Side-chain changes in a minibinder against a gammaproteobacterial four-helix bundle protein

The target is a four-helix bundle protein from Gammaproteobacteria: MTTNQLPEIAKKAERLLIDIEQAVRGFVRYHKYTLGTDLRTQAMAIVRLCHRAWRDRSRQLHWVSELIWAIDELKLSLQLGSQLKAFKNFSQFERLIRAAEEVGRSAGGWKRQLHRKGQNSGTAPGRERAQILSGQATSTRGVNP

The starting design is a 90-residue minibinder: DDDLARLLRFFENDNVSADRVFRYLERLLRYLIRHPDDDDEGESVLESIRKLARVMIRYLRRTGDRRNARRFERLLRRVEAALRRARRRS

In silico complex, binder last:
């Protein structure tokens, strides 16, 4: 998880942002300036939170928790877009929601790994880290979610 | 109807609040009212809001969330008024 290289979750988030930008270009103006603005802003925030969580090690659990919240916000906006017929077709929506879900699974795994480290390493330096119980860490020994 | 039911179950599983859906639909409605074009795209978007609001009212009544159901009922009346205004311009 913690390396000098950008983690895989950030790469997934960056791809998601690119795909969302491409989809928003096809929105009619009423969706482009409402839903489209939200989608782009939310996708950019997810990328920024991935980078912040990677760089601010003293508050990683806080930033990953914010990241999970931001992903849930994006997933809602995507679902609203589907219901409001903003996307070109269902396949375009489905590809985006699957990509958002993948980033979400990675963030959840990251959070669980950080919670285990905090329990195993004694006192965590930060505070505000919510009492977050993680599931087991499958395939999380790596540097990725 | 089946597609909608599947999507509503997604909202439930992700702890999506009716308030977030309402605020988005209200913002979209305000945008449409402030930009009163006579094109078919604006009317089509208003119809989409109407459909989703009706689904949300049915869901919220079924789950006992009367406060949010009334919010969506008021939103629906605003959408219908906007539709009438748009159709008079045509």
């Amino acid at each position: 998880m913690t390396t000098n290289q950008l983690p895989e979750i950030a790469k997934k988030a960056e791809r998601l942002l690119i795909d969302i930008e491409q989809a928003v270009r096809g929105f009619v103006r009423y969706h482009k300036y409402t839903l489209g603005t939200d989608l782009r802003t939310q996708a950019m925030a997810i990328v920024r939170l991935c980078h912040r969580a990677w760089r601010d090690r003293s508050r990683q659990l806080h930033w990953v928790s914010e990241l999970i919240w931001a992903i849930d916000e994006l997933k809602l906006s995507l679902q609203l877009g589907s219901q409001l017929k903003a996307f070109k077709n269902f396949s375009q929506f489905e590809r985006l929601i699957r990509a958002a879900e993948e980033v979400g699974r990675s963030a959840g795994g990251w959070k669980r790994q950080l919670h285990r480290k905090g329990q195993n390493s004694g006192t965590a330096p930060g505070r505000e880290r919510a009492q977050i119980l993680s599931g087991q860490a499958t395939s999380t020994r790596g540097v990725n979610p | 109807d089946d597609d909608l039911a599947r999507l509503l179950r997604f909202f439930e599983n992700d702890n999506v609040s009716a308030d977030r859906v309402f605020r988005y639909l209200e913002r979209l409605l305000r945008y449409l009212i402030r930009h009163p074009d006579d094109d078919d795209e604006g009317e089509s978007v208003l119809e989409s809001i109407r459909k989703l609001a009706r689904v949300m009212i049915r869901y919220l009544r079924r789950t006992g969330d009367r406060r949010n159901a009334r919010r969506f009922e008021r939103l629906l009346r605003r959408v219908e008024a906007a539709l009438r205004r748009a159709r008079r311009r045509s």

All structures, and every gain, loss or unchanged result, are computational estimates rather than measurements.

Round 1 puts histidine in place of Arg20, glutamine in place of Arg27 and phenylalanine in place of Leu28, all on binder helix 2. The variant ranks far lower than the starting design and cannot be placed reliably on the target. The arginines form salt bridges with target Glu73 and Asp38, and the leucine rests on target Tyr30 and Thr34, so lost charge pairing and added bulk are both plausible causes.

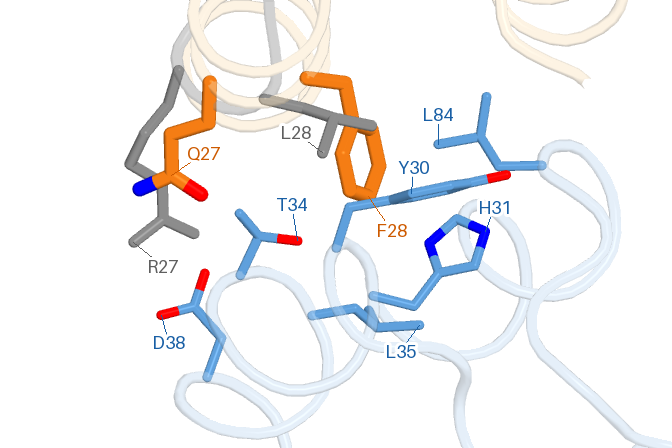
Phenylalanine in place of Leu28 and glutamine in place of Arg27, with old side chains gray, new ones orange and target residues, including Tyr30, Thr34 and Asp38, blue. The close-ups each come from a single predicted structure, whose polar contacts are dashed; a bond that most other predictions lack is treated as absent in the text.

Round 2 tests tyrosine in place of Leu4 on binder helix 1 and methionine in place of Leu52 on helix 3. Predicted affinity falls sharply. The tyrosine finds no stable partner, while the methionine keeps target Gln83 and Leu84 and adds Leu80. Elsewhere, binder Asp14 loses its salt bridge to target Lys75, and binder Asp37 its hydrogen bond to target Tyr30, which may outweigh the added packing.

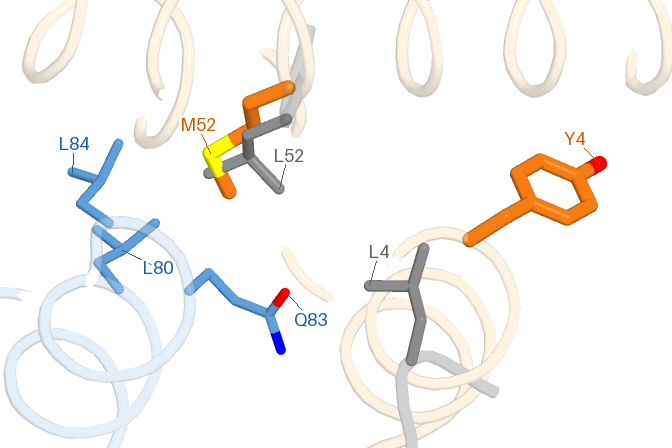
Methionine in place of Leu52 and tyrosine in place of Leu4, with target Leu80, Gln83 and Leu84.

In round 3 the binder receives phenylalanine in place of Leu7, leucine in place of Phe10 and glutamate in place of Leu32. The modelled interface deteriorates. Both helix 1 replacements reach more of the target, but the charged glutamate only grazes target Tyr30, whose ring previously had a nonpolar partner in the leucine. The salt bridges to target Lys75 and Arg29 also disappear.

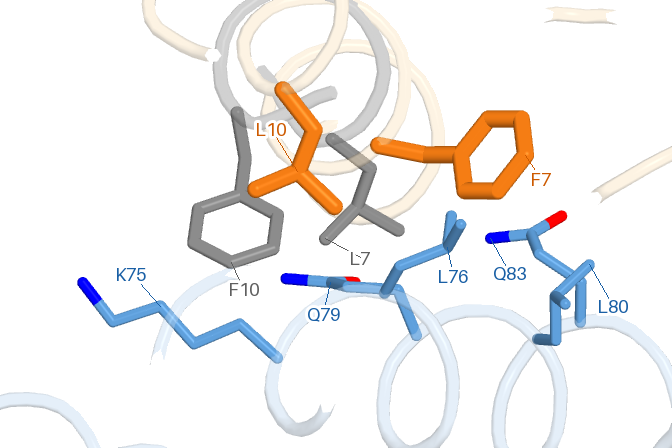
Leucine in place of Phe10 and phenylalanine in place of Leu7 near target Lys75, Gln79 and Gln83, with the old binder superimposed on the new pose.

Round 4 has one change, isoleucine in place of Ser48 on binder helix 3, and it underperforms in silico. Contact moves from target Leu84 to Lys85, the binder shifts, and the salt bridge to target Lys75 is lost. A side chain that branches close to the backbone may fit poorly here.

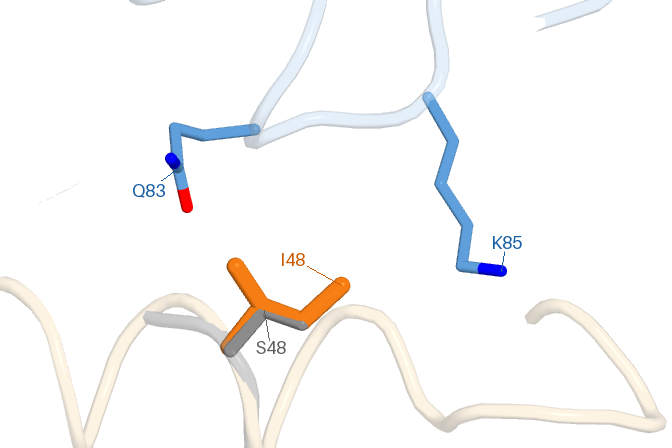
Isoleucine in place of Ser48 beside target Gln83 and Lys85, with the old binder superimposed on the new pose.

Round 5 gives the binder phenylalanine in place of Leu4, serine in place of Asp14 and glutamine in place of Leu52. The result is far inferior by the score, with no dependable binding geometry. Serine cannot supply the charge that pairs with target Lys75, and glutamine puts a polar group where leucine met target Leu84; either could contribute.

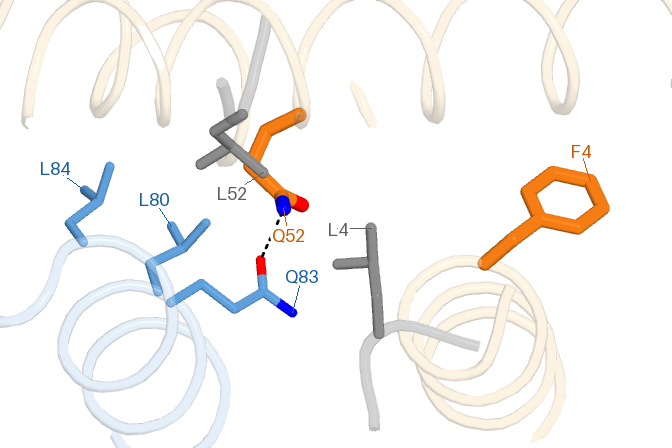
Glutamine in place of Leu52 and phenylalanine in place of Leu4, with target Leu80, Gln83 and Leu84.

With tyrosine in place of Arg27 and histidine in place of Leu52, the round 6 binder ranks much lower. Its position on the target is uncertain, so any explanation rests on what is removed: the positive partner of target Asp38 and the aliphatic packing against target Gln83 and Leu84.

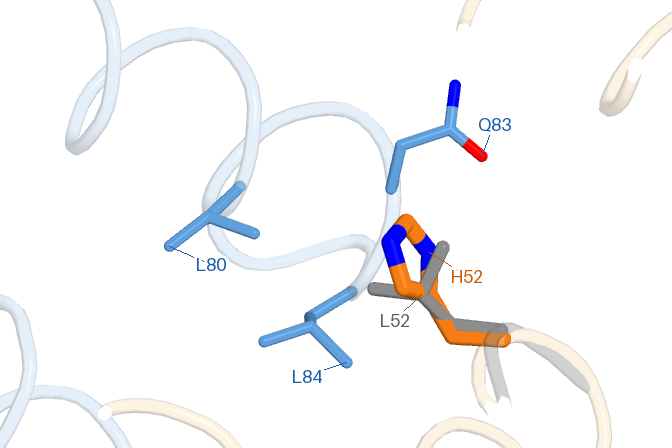
Histidine in place of Leu52 near target Leu80, Gln83 and Leu84, with the variant superimposed on the earlier pose.

Round 7 combines phenylalanine in place of Leu7 on binder helix 1 with alanine in place of Gly42 on helix 3. Predicted affinity rises, and this variant replaces the starting design as the current lead. Where leucine reached only target Gln83, the larger ring also covers Gln79 and Leu80. Alanine turns a marginal contact with target Tyr30 into packing, and generally suits a helix better than glycine. Neither change is tested alone, so their contributions cannot be separated.

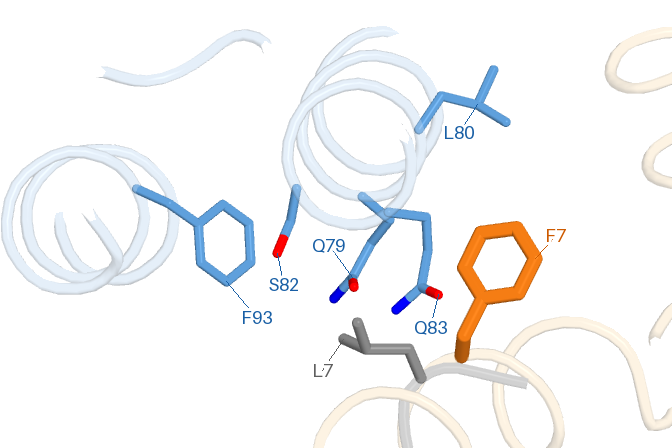
Phenylalanine in place of Leu7, with target Gln79, Leu80 and Gln83.

Round 8 places arginine in place of Asp3 and glutamine in place of Phe11 on binder helix 1. The ranking is essentially unchanged, and neither is kept. Arginine trades a backbone hydrogen bond with target Gln83 for contact with Phe90. Glutamine reaches target Leu76 while binder Phe10 leaves it, suggesting that contacts are merely redistributed.

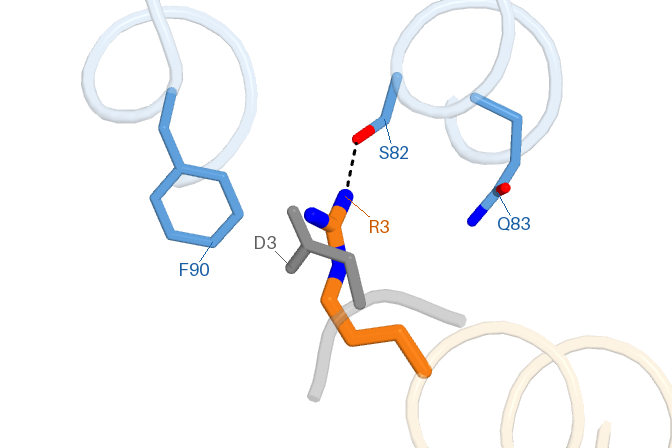
Arginine in place of Asp3, with target Ser82, Gln83 and Phe90.

The round 9 binder carries leucine in place of Arg6, valine in place of Phe10 and histidine in place of Val45. Its modelled interface deteriorates severely. Position 6 remains peripheral, and histidine keeps the contacts with target Tyr30 and His31, though it is more polar than the residue it replaces. The small valine at position 10 meets target Gln79 but gives up Lys75 and Leu76, a plausible part of the loss.

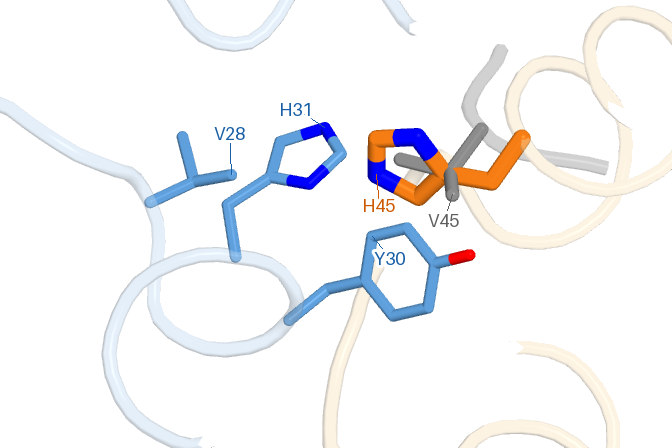
Histidine in place of Val45, with target Val28, Tyr30 and His31.

Round 10 introduces lysine in place of both Glu41 and Ile49 on binder helix 3. Predicted affinity falls steeply, and no trustworthy arrangement of the complex emerges. In the current lead, the glutamate lies against target Val28 and the isoleucine only brushes target Leu84. These contacts explain little, although charge at position 49 might disturb the binder's own packing.

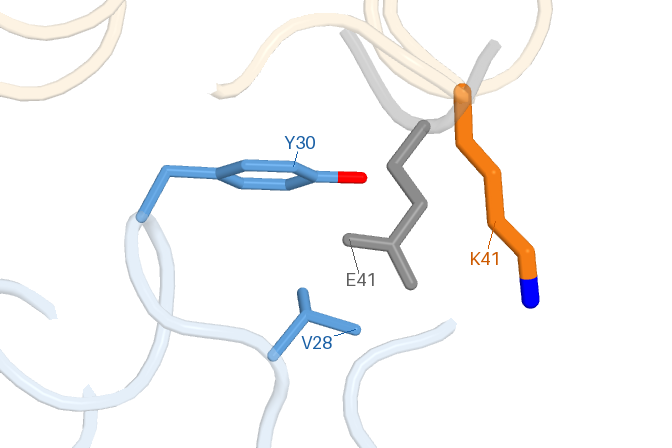
Lysine in place of Glu41, with target Val28 and Tyr30.

Round 11 tests tyrosine in place of binder Leu4 alone. It outperforms the current lead in silico and is carried forward. The ring lies against target Gln83, which leucine scarcely reached, probably offering the amide a broader surface. This casts suspicion on the methionine in round 2, although the tyrosine may also depend on the changes adopted since.

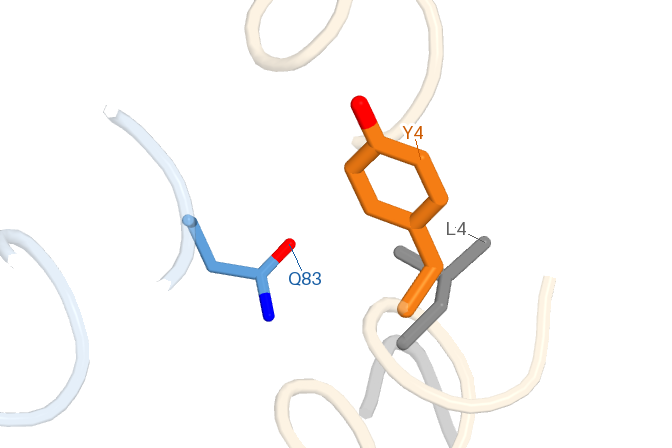
Tyrosine in place of Leu4, with target Gln83.

In round 12 the binder takes leucine in place of Tyr24, phenylalanine in place of Tyr31 and tyrosine in place of Ser48. It ranks about level with the current lead, which stays. Leucine retains most of the packing at position 24 but cannot hydrogen-bond to target Thr34 or the Leu35 backbone. The new tyrosine spans target Leu84 and Lys85, perhaps compensating.

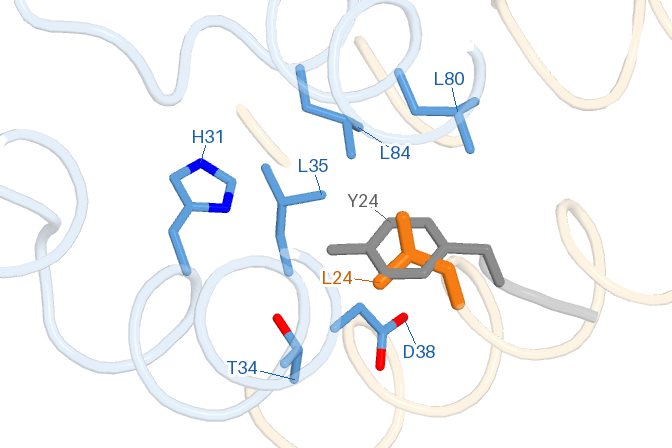
Leucine in place of Tyr24, with target Thr34, Leu35, Leu80 and Leu84.

Round 13 gives the binder methionine in place of Phe11, phenylalanine in place of Tyr31 and isoleucine in place of Leu32. The variant is superior by the score and becomes the current lead. Position 11 still has no consistent target contact, phenylalanine keeps target Tyr30, Tyr33 and Thr34 while leaving Arg29, and isoleucine meets target Tyr30 as leucine did. The contacts do not explain the gain.

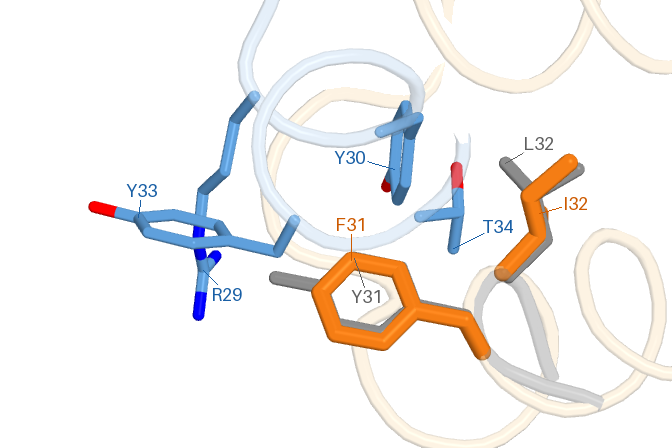
Phenylalanine in place of Tyr31 and isoleucine in place of Leu32, with target Arg29, Tyr30, Tyr33 and Thr34.

Aspartate in place of Asn13 on binder helix 1, in round 14, leaves predicted affinity about the same and is not adopted. Neither side chain engages the target steadily, which fits a neutral result.

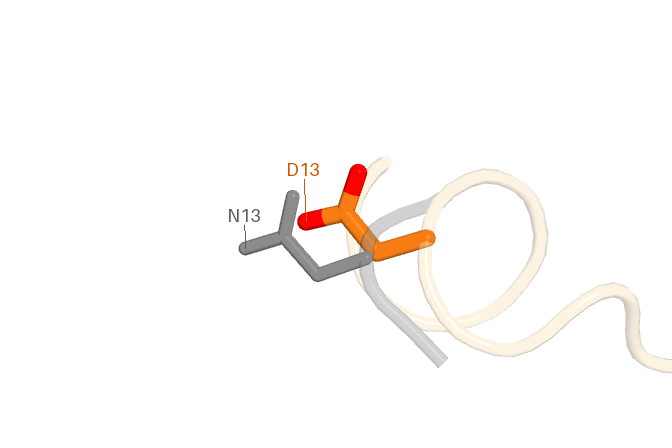
Aspartate in place of Asn13, with no target residue near enough to show.

Round 15 puts leucine in place of Val21 and lysine in place of Arg27 on binder helix 2. The design ranks far lower. Leucine still meets target Leu80 and lysine still pairs with target Asp38, although binder Tyr4 loses target Gln83. The contacts hardly account for so large a fall; exact side-chain shape may matter at one or both positions.

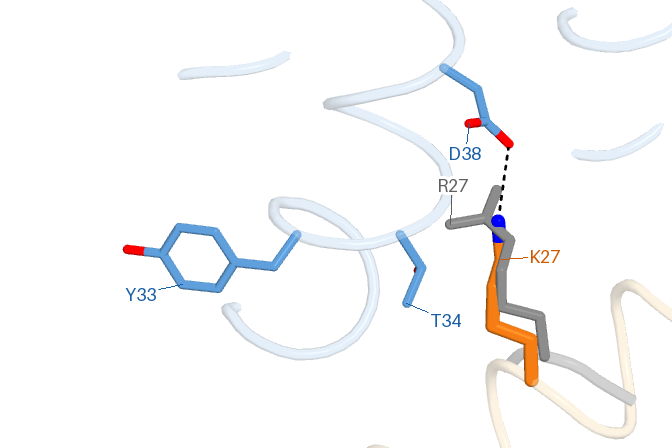
Lysine in place of Arg27, with target Tyr33, Thr34 and Asp38.

The round 16 binder has glutamine in place of Phe10, phenylalanine in place of Ile32 and tyrosine in place of Ile49. It underperforms badly in silico. Whereas the ring at position 10 covered target Lys75, Leu76 and Gln79, glutamine only skims Gln79. The new aromatics reach target Tyr30 and Leu84, but other binder residues lose contact with both, possibly through crowding.

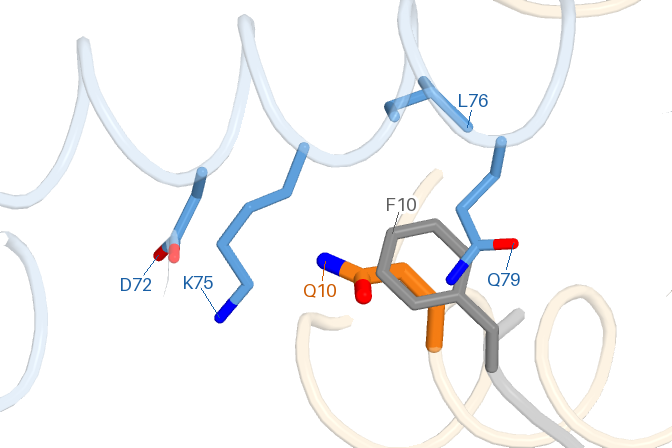
Glutamine in place of Phe10, with target Lys75, Leu76 and Gln79.

Round 17 pairs glutamine in place of binder Arg20 with isoleucine in place of binder Glu41. Predicted affinity falls. Glutamine stays against target Leu76 but, being uncharged, forfeits the salt bridge to target Glu73. Isoleucine preserves the packing with target Val28 and Tyr30.

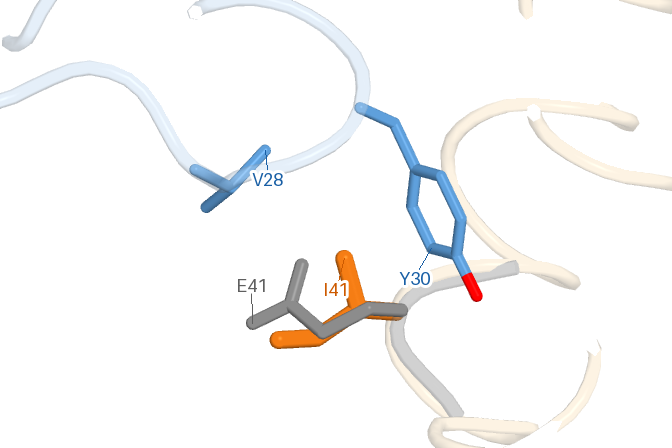
Isoleucine in place of Glu41, with target Val28 and Tyr30.

Round 18 tests isoleucine in place of binder Glu41 by itself. The ranking holds roughly steady, and the current lead is retained. Packing with target Val28 and Tyr30 again persists, so the fall in round 17 probably comes from replacing binder Arg20.

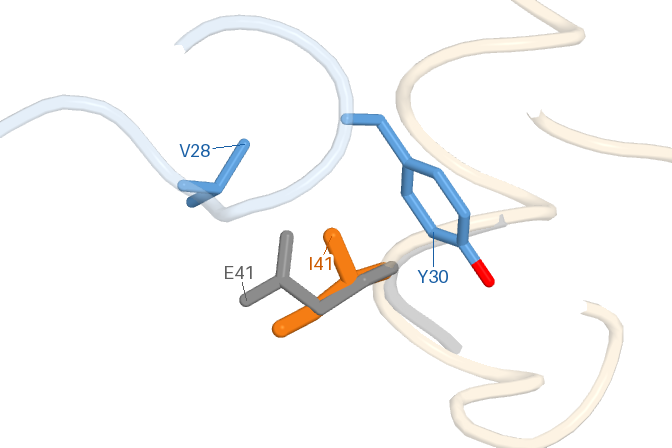
Isoleucine in place of Glu41 as a single change, beside target Val28 and Tyr30.

The best design is that of round 13, which carries Tyr4, Phe7, Met11, Phe31, Ile32 and Ala42. It ranks far higher than the starting design, and its interface is predicted with confidence.

Its sequence is: DDDYARFLRFMENDNVSADRVFRYLERLLRFIIRHPDDDDEAESVLESIRKLARVMIRYLRRTGDRRNARRFERLLRRVEAALRRARRRS

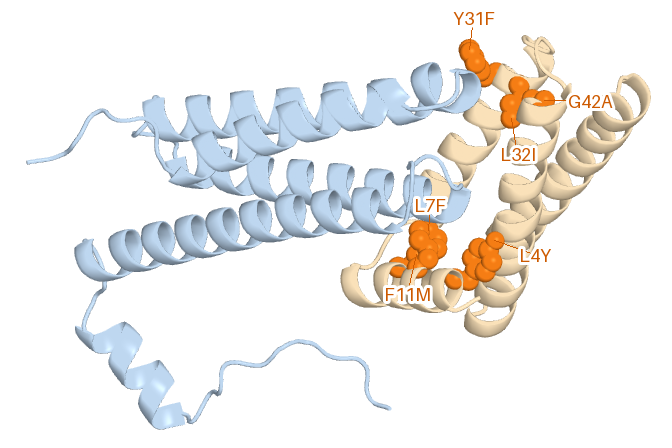
The whole final complex, with the target pale blue, the binder pale orange and side chains that differ from the start as orange spheres.

The predictions favor nonpolar coverage of two target surfaces. Along the target helix from Lys75 to Leu84, they favor aromatic rings at binder positions 4, 7 and 10, supported by binder Val21, Leu25 and Leu52. Around target Tyr30, they favor binder Leu28, Phe31, Ile32, Val45 and a small alanine at 42. Binder Tyr24 spans both surfaces, though leucine is tolerated there in one combination. The preferred model also matches charges: binder Arg20 and Arg27 pair with target Glu73 and Asp38, and binder Asp3, Asp14 and Asp37 with target Lys85, Lys75 and Arg29.

On the binder, the predictions disfavor isoleucine at 48 and every tested replacement of Phe10, Arg20, Arg27 or Leu52, even conservative ones. Designs with polar or charged residues at 32, 45 or 49 also rank lower. Apart from isoleucine at 48 and, indirectly, the loss of Arg20, these cautions rest on combined changes and are less certain for any single position.